# Mutating a nanobody against a bacterial SCP2 domain-containing protein

The starting design is a nanobody that sits against a largely helical surface of a bacterial SCP2 domain-containing protein. All structures and outcomes here are computed predictions, not assay measurements.

Target: METHMSDINECLKAANDFKDKMNDNLKVRKLLKRWNPLIHFDTRDSDIKLSFGMSGGMAVSVESGHVGNAELTVTFPTAKDLVDMFYGKLDPTPMYLSGDILVKGHQADVIKLDAITMIIWPEK

Starting nanobody: QVQLQESGGGLVQPGGSLRLSCAASGTNVNSWAFGWYRQAPGKERELVASIIGEDIIIYAESVEGRFTISRDNVKNTLYLQMNSLKPEDTAMYYCRDKLSGSWGQGTQVTVSS

Here is the predicted structure of the unmutated complex.
């Protein structure tokens, strides 16, 4: 399996866009102020790995690779699906329930990702 | 299969109150994400309020502090209490079950001034 640099860069860009959008939103901060995860994201179709750190309802880090010890790991079928989640085009909870997304960690935390996407992308 | 029936809309003066109901069948109001959306003429449908999972509630900024979403799991019914209504709240209000993708038929809210 070959991972193109454009696929990695697209995932990192999407993750950073998601971080910026959620950090501009006071409602996300208030709602999730007690949720301080380090989240590992990866894909089944490629060797994409990234780490997304949160503190006080704000995203504080986006890094390539699986760094640190994550309490939550979310595995998407494809790089496109991961990008689409960050842009609000894909809802992770239904995909988790269908088995398309794999979650290691607290099941309820997937719902928190959905809540962020519904707050920052309200028309979708 | 899934059916969502809204009710409680009507004509009300500015500052007034209405309570919307959405009776659900073929799904549960606590399934994942159940919410209220609205669409004014010539505008896009927008989220008003949603309950996500057990206890996450979100509101559009324009309605926060004035509207309250709630549900009754025994009656399988979603509610929207709308207080301090303004002319800009005039719209068709829809109930949505995000898990099934289903919408209700809508109930009209008209705030006259």
């Amino acid at each position: 399996m070959e991972t193109h640099m454009s696929d990695i860069n697209e995932c990192l860009k999407a993750a950073n866009d998601f971080k910026d959008k959620m950090n501009d939103n006071l409602k996300v901060r208030k709602l999730l102020k007690r949720w301080n995860p380090l989240i590992h994201f990866d894909t089944r179709d490629s060797d994409i790995k990234l780490s997304f750190g949160m503190s006080g309802g704000m995203a504080v880090s986006v890094e390539s690779g699986h760094v640190g010890n994550a309490e939550l790991t979310v595995t998407f079928p494809t790089a496109k699906d991961l990008v689409d989640m960050f842009y609000g085009k894909l809802d992770p909870t239904p995909m988790y329930l269908s088995g398309d997304i794999l979650v290691k960690g607290h099941q309820a935390d997937v719902i928190k990702l959905d809540a962020i996407t519904m707050i920052i992308w309200p028309e979708k | 299969q899934v059916q969502l029936q809204e009710s409680g809309g009507g004509l009300v003066q500015p500052g007034g109150s209405l309570r919307l109901s959405c009776a659900a069948s073929g799904t549960n109001v606590n399934s994942w994400a159940f919410g209220w959306y609205r669409q004014a003429p010539g505008k896009e449908r927008e989220l008003v309020a949603s309950i996500i999972g057990e206890d996450i509630i979100i509101y559009a900024e324009s309605v926060e502090g004035r509207f309250t979403i709630s549900r009754d799991n025994v009656k399988n019914t979603l509610y929207l209490q709308m207080n301090s209504l303004k002319p800009e709240d005039t719209a068709m209000y829809y109930c949505r079950d995000k898990l099934s993708g289903s919408w209700g038929q809508g109930t009209q809210v008209t705030v006259s001034s």

Numbering is sequential along each chain and follows no antibody scheme. Residues belong to the nanobody unless marked as the target's.

In CDR2, Ile52, Ile56 and Ile58 cover a hydrophobic patch formed by target Leu31, Ala115, Met118 and Ile119. Trp32 in CDR1 rests on target Thr93 and Ile111 and hydrogen-bonds to target Asp114. Lys98 in CDR3 lies against target Met118 and pairs with target Asp91, while Tyr59 and framework Glu64 hold target Lys27.

## Trial 1: p.Ser50Arg/p.Gly53Arg

The pair p.Ser50Arg/p.Gly53Arg scores level with the starting design, which remains the current lead. The original CDR2 residues only graze the target. Arg50 packs against target Met118 and hydrogen-bonds to the backbone of target Lys124, and Arg53 meets target Ile111. The pose shifts, and the added contacts bring no net gain.

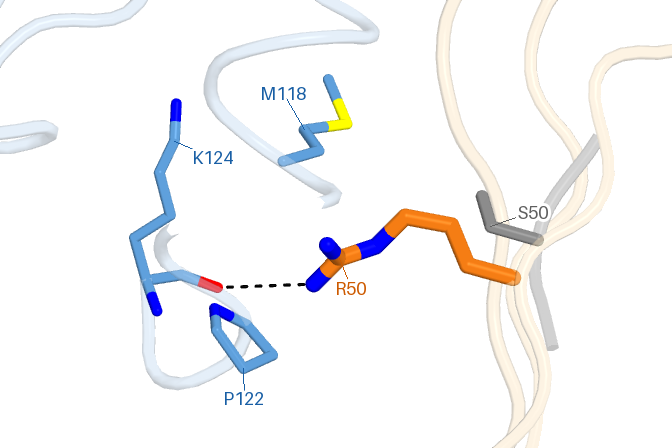
The p.Ser50Arg site, with the old side chain in gray, the new in orange, and target Met118, Pro122 and Lys124 in blue. Only one of the repeated predictions is pictured each time, with dashes for its possible hydrogen bonds; the text goes by what most predictions agree on, which may be fewer bonds.

## Trial 2: p.Ile56Met

Predicted binding is essentially unchanged by p.Ile56Met, which is not kept. Both side chains lean on target Leu31, suggesting that this contact accepts more than one hydrophobic shape.

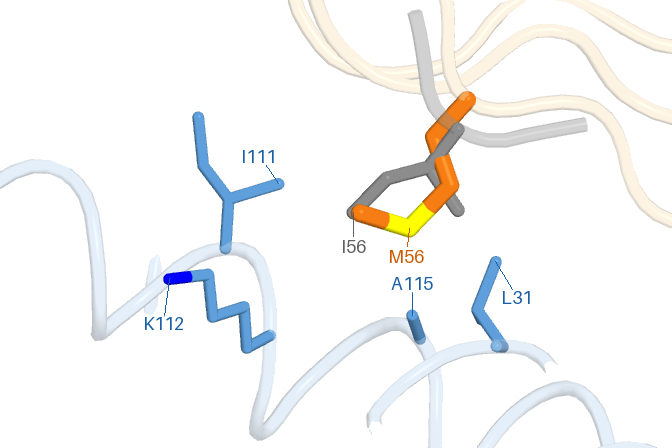
The p.Ile56Met site with target Leu31, Ile111, Lys112 and Ala115.

## Trial 3: p.Tyr59His

The calculation neither favors nor disfavors p.Tyr59His, so tyrosine stays. The backbone hydrogen bond to target Lys27 survives, which may explain the tolerance, although Glu64 loses its salt bridge to that lysine.

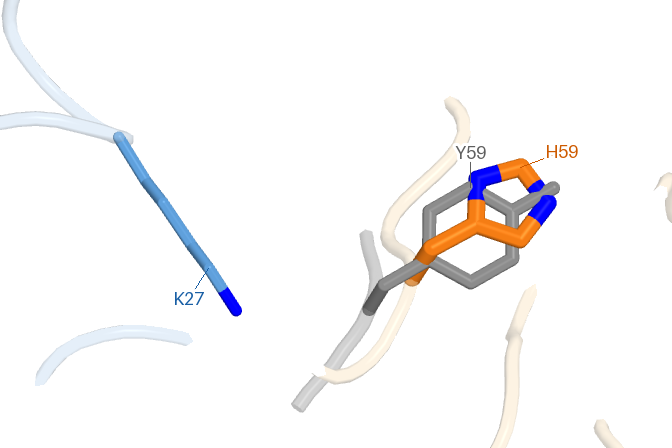
The p.Tyr59His site with target Lys27.

## Trial 4: p.Ile52Leu

The mutation p.Ile52Leu is predicted to strengthen binding and enters the current lead. Isoleucine touches target Ala115 and Met118; leucine keeps both and adds target Ile111 and Asp114. Moving the branch farther from the backbone probably fits the same hydrophobic volume more closely to the helix.

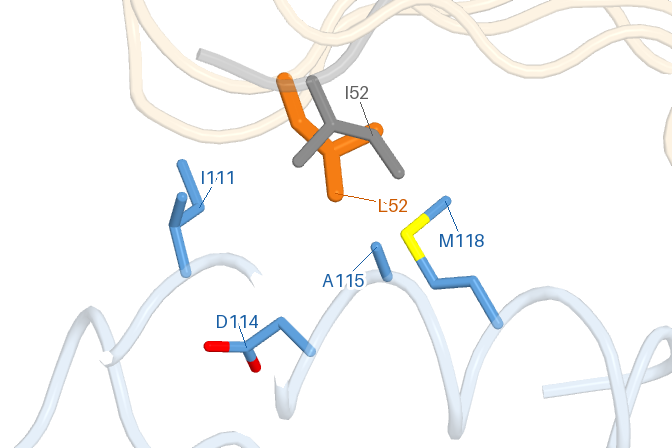
The p.Ile52Leu site with target Ile111, Asp114, Ala115 and Met118.

## Trial 5: p.Ala33Gln/p.Lys98Arg

Together, p.Ala33Gln/p.Lys98Arg score below the current lead and are dropped. Gln33 reaches target Met118, whereas alanine has no stable partner. Lys98 in the current lead rests on target Met118, near the like charge of target Lys124; arginine adds salt bridges to target Asp91 and Asp114 and a hydrogen bond to target Thr93. These apparent gains do not explain the decline.

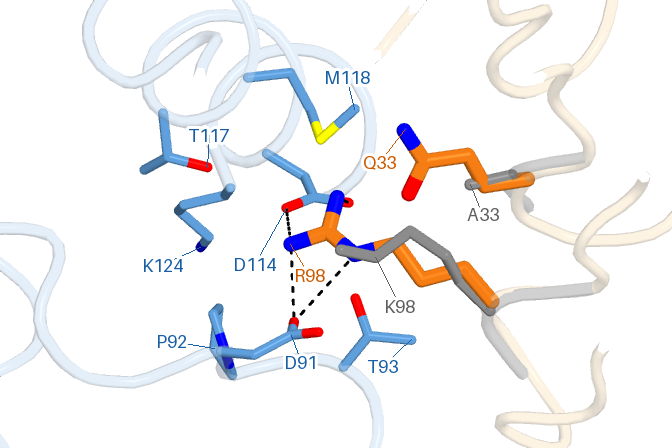
The p.Ala33Gln/p.Lys98Arg sites with target Asp91, Thr93, Asp114 and Met118, the old binder overlaid on the new pose.

## Trial 6: p.Lys98Asp

The calculation strongly disfavors p.Lys98Asp, and lysine is retained. Lysine lies along target Met118, but the variant cannot be placed reliably. A short, negative side chain plausibly suits the neighborhood of target Asp91 and Asp114 poorly.

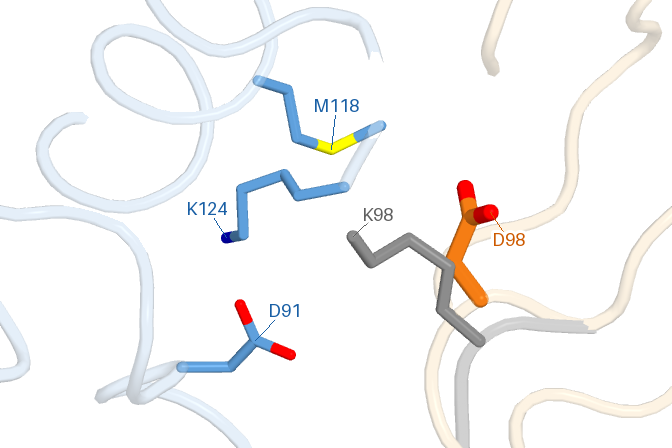
The p.Lys98Asp variant overlaid on the earlier pose, with target Asp91, Met118 and Lys124.

## Trial 7: p.Arg96Trp

With p.Arg96Trp, the design is expected to be a stronger binder and becomes the current lead. This CDR3 arginine only brushes target Lys124, while tryptophan packs against both it and target Met118. The broad, neutral ring probably covers their nonpolar portions while removing a like charge. Trp32 also gains contact with target Tyr96, Gln107 and Val110.

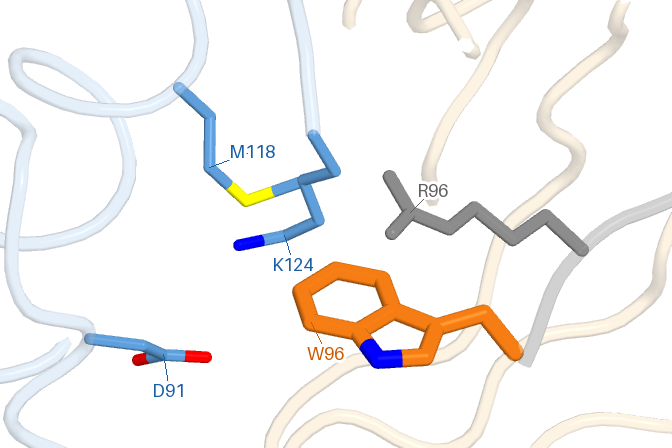
The p.Arg96Trp site with target Asp91, Met118 and Lys124.

## Trial 8: p.Ala33Gly/p.Gly53Gln

The combination p.Ala33Gly/p.Gly53Gln scores above the current lead and is carried forward. Gly53 scarcely reaches target Ile111, whereas glutamine hydrogen-bonds to target Gln107. Nearby, Glu54 gains target Ala108 and Ile58 gains target Met118. Position 33 has no lasting contact either way, but glycine could alter the loop, so neither mutation can take sole credit.

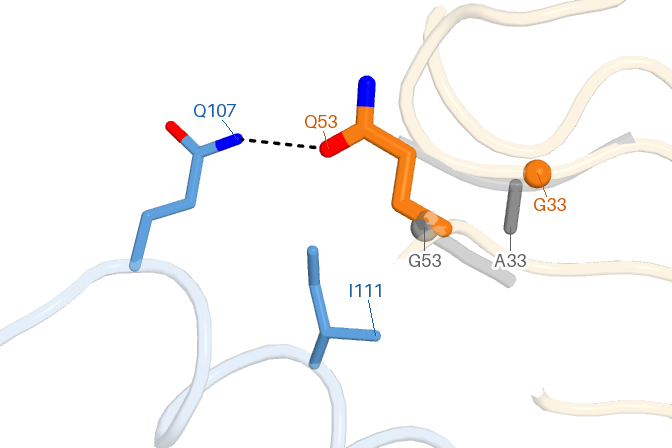
The p.Ala33Gly/p.Gly53Gln sites with target Gln107 and Ile111.

## Trial 9: p.Tyr59Phe/p.Trp96Tyr

Weaker binding is predicted for p.Tyr59Phe/p.Trp96Tyr, which is set aside. Phe59 preserves the backbone bond to target Lys27. The nanobody's new Tyr96 keeps target Lys124 and hydrogen-bonds to target Asp91, but gives up target Met118. That lost packing is a plausible cause, though the mutations are not tested separately.

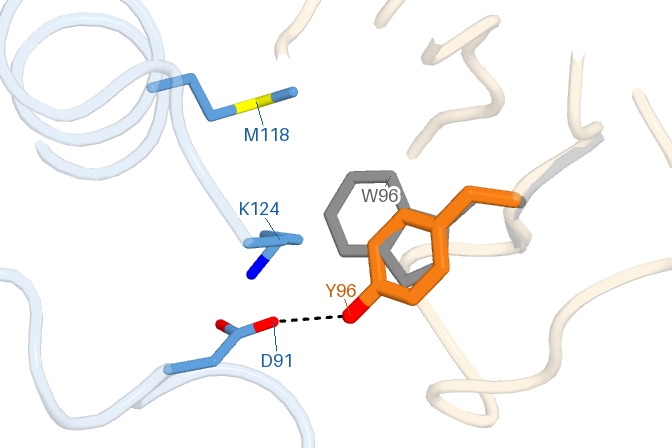
The p.Trp96Tyr site with target Asp91, Met118 and Lys124.

## Trial 10: p.Ile56Leu/p.Ile58Val/p.Tyr59Ile

The set p.Ile56Leu/p.Ile58Val/p.Tyr59Ile is disfavored by the calculation and discarded. Leu56 trades target Lys112 for target Ile111, the shorter Val58 loses target Met118, and Ile59 keeps the backbone bond. Gln53 also loses its bond to target Gln107. CDR2 may fit less snugly overall, with no single mutation clearly responsible.

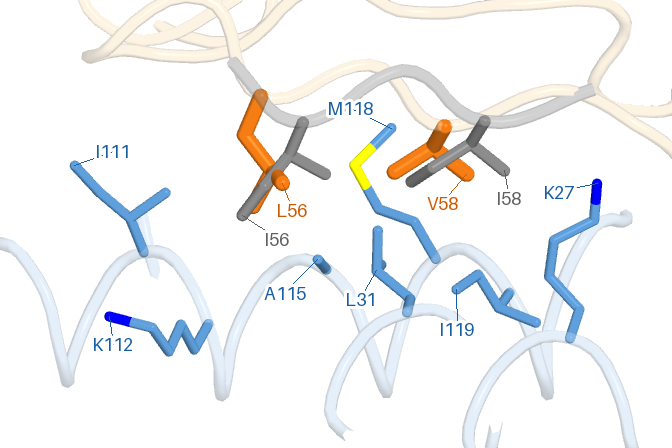
The p.Ile56Leu/p.Ile58Val sites with target Leu31, Ile111, Lys112, Ala115, Met118 and Ile119.

## Trial 11: p.Lys98Tyr

The p.Lys98Tyr variant scores far below the current lead and is not kept. Lys98 by now forms salt bridges with target Asp91 and Asp114 and hydrogen-bonds to target Thr93. Tyrosine instead meets target Ile111 in a different pose, suggesting that a neutral ring cannot replace this charged anchor.

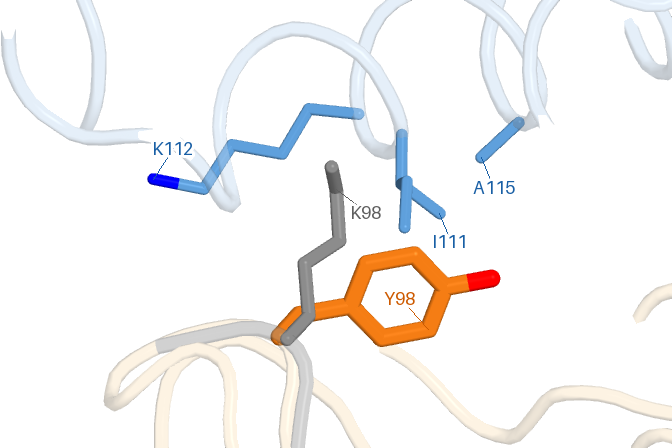
The p.Lys98Tyr site with target Ile111, Lys112 and Ala115, the old binder overlaid on the new pose.

## Trial 12: p.Leu52Val

A much weaker binder is expected from p.Leu52Val, so leucine stays. Leucine spans target Ile111, Ala115 and Met118; valine reaches only the methionine, and Leu47, Gln53 and Ile56 also lose contacts. Like isoleucine, valine branches near the backbone, and it is shorter still, so reach appears to matter.

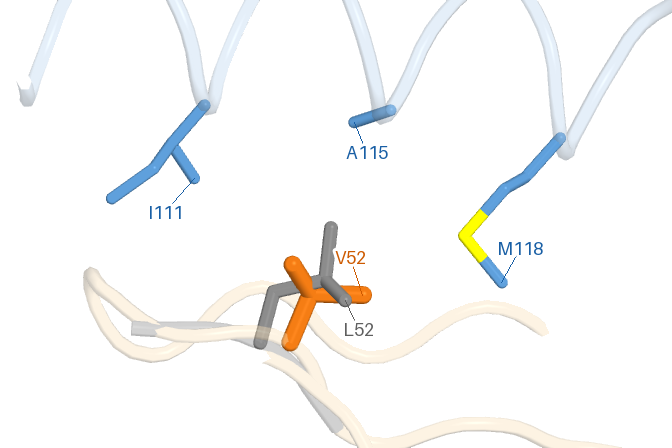
The p.Leu52Val site with target Ile111, Ala115 and Met118.

## Trial 13: p.Trp32Ala/p.Ile58Lys/p.Lys98Pro

Combining p.Trp32Ala/p.Ile58Lys/p.Lys98Pro is predicted to weaken binding greatly, and the current lead stands. Ala32 loses tryptophan's broad packing and its bond to target Asp114. In a changed pose, Pro98 touches target Ile111, while Lys58 leaves target Ala115 and Ile119 to pair with target Asp91 and Asp114. The acidic pair may attract the relocated charge, but the individual effects cannot be separated.

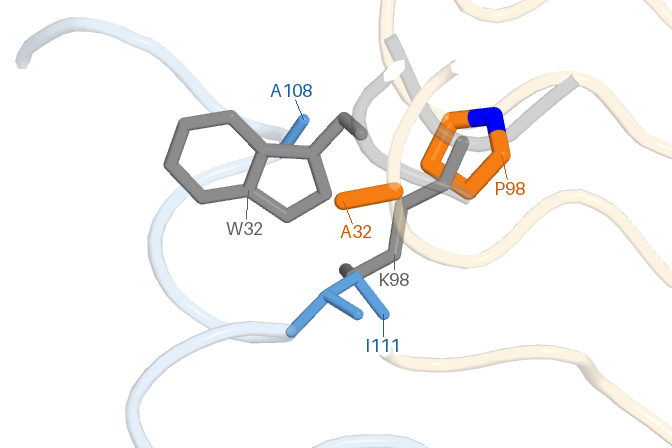
The p.Trp32Ala/p.Lys98Pro sites with target Ala108 and Ile111, the old binder overlaid on the new pose.

## Trial 14: p.Ser50Asp

The mutation p.Ser50Asp is heavily disfavored by the calculation and is dropped. Serine sits at the edge of target Met118, and the variant has no dependable pose. Since arginine is tolerated here in trial 1, the likely difficulty is a negative charge held on a short side chain beside nonpolar surface.

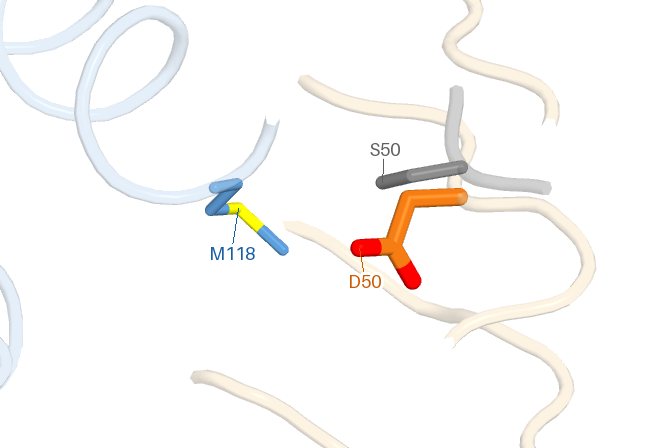
The p.Ser50Asp site with target Met118.

## Trial 15: p.Trp32Tyr

The p.Trp32Tyr variant scores about even with the current lead and is not adopted. Tyrosine gives up target Tyr96, Gln107 and Val110, but retains target Thr93 and Ile111 and the hydrogen bond to target Asp114. Those shared contacts appear sufficient.

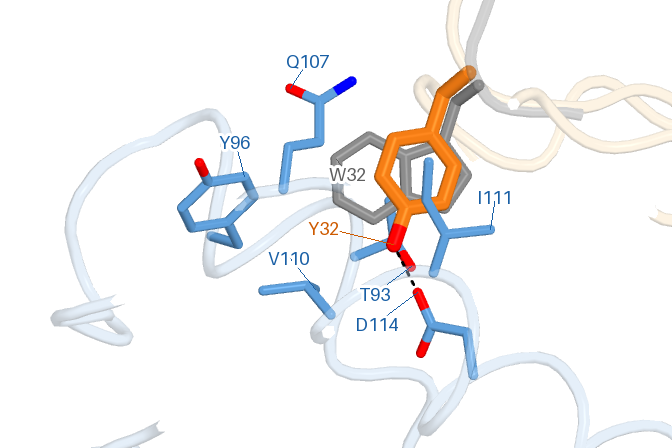
The p.Trp32Tyr site with target Thr93, Tyr96, Gln107, Val110, Ile111 and Asp114.

## Trial 16: p.Trp32Tyr/p.Gln53Gly/p.Ser100Phe

The calculation favors p.Trp32Tyr/p.Gln53Gly/p.Ser100Phe, making this variant the current lead. Tyr32 maintains the bond to target Asp114, while Gly53 surrenders the one to target Gln107. In CDR3, Phe100 settles on target Leu97, where serine has no consistent contact. This hydrophobic packing may contribute, since p.Trp32Tyr alone is neutral, but no variant isolates it.

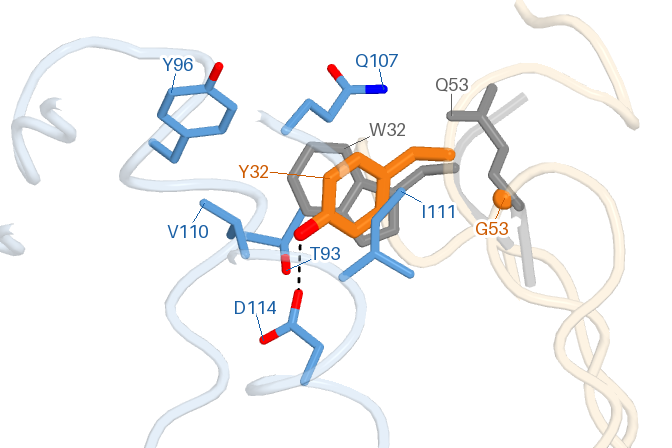
The p.Trp32Tyr/p.Gln53Gly sites with target Thr93, Gln107, Ile111 and Asp114.

## The resulting design: p.Trp32Tyr/p.Ala33Gly/p.Ile52Leu/p.Arg96Trp/p.Ser100Phe

The trial 16 design is the best overall, scoring far above the start with a confidently predicted interface. Position 53 has returned to glycine.

Final nanobody: QVQLQESGGGLVQPGGSLRLSCAASGTNVNSYGFGWYRQAPGKERELVASILGEDIIIYAESVEGRFTISRDNVKNTLYLQMNSLKPEDTAMYYCWDKLFGSWGQGTQVTVSS

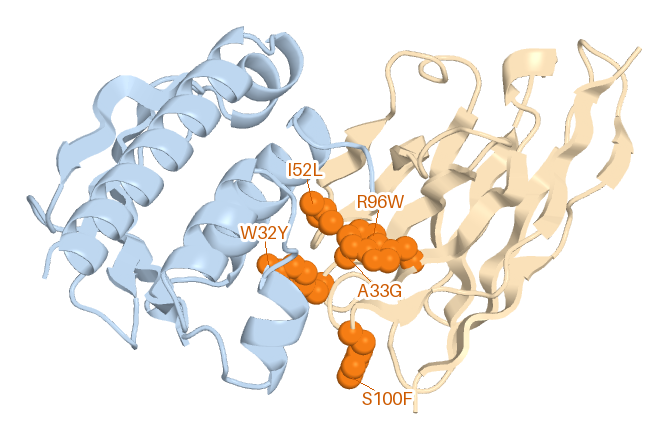
The whole final complex, with the target pale blue, the binder pale orange and side chains that differ from the start as orange spheres.

## What this target wants from a binder

The predictions favor hydrophobic cover around target Ile111, Ala115, Met118 and Ile119, supplied by leucine at 52, isoleucine at 58 and tryptophan at 96. Beside this patch, they favor lysine at 98 for target Asp91 and Asp114, and a hydrogen-bonding aromatic, tryptophan or tyrosine, at 32.

At the margins, position 56 accepts isoleucine or methionine against target Leu31, and position 59 keeps its backbone bond with every side chain tried. Leu99 and Phe100 cover target Leu97, though the separate values of Phe100 and Gly33 are unknown. Framework Tyr37, Glu44, Arg45, Leu47 and Trp103 hold the target's tail, Pro122 to Lys124.

The predictions argue most clearly against shortening Leu52 to valine, removing the positive charge at 98, and placing aspartate at 50.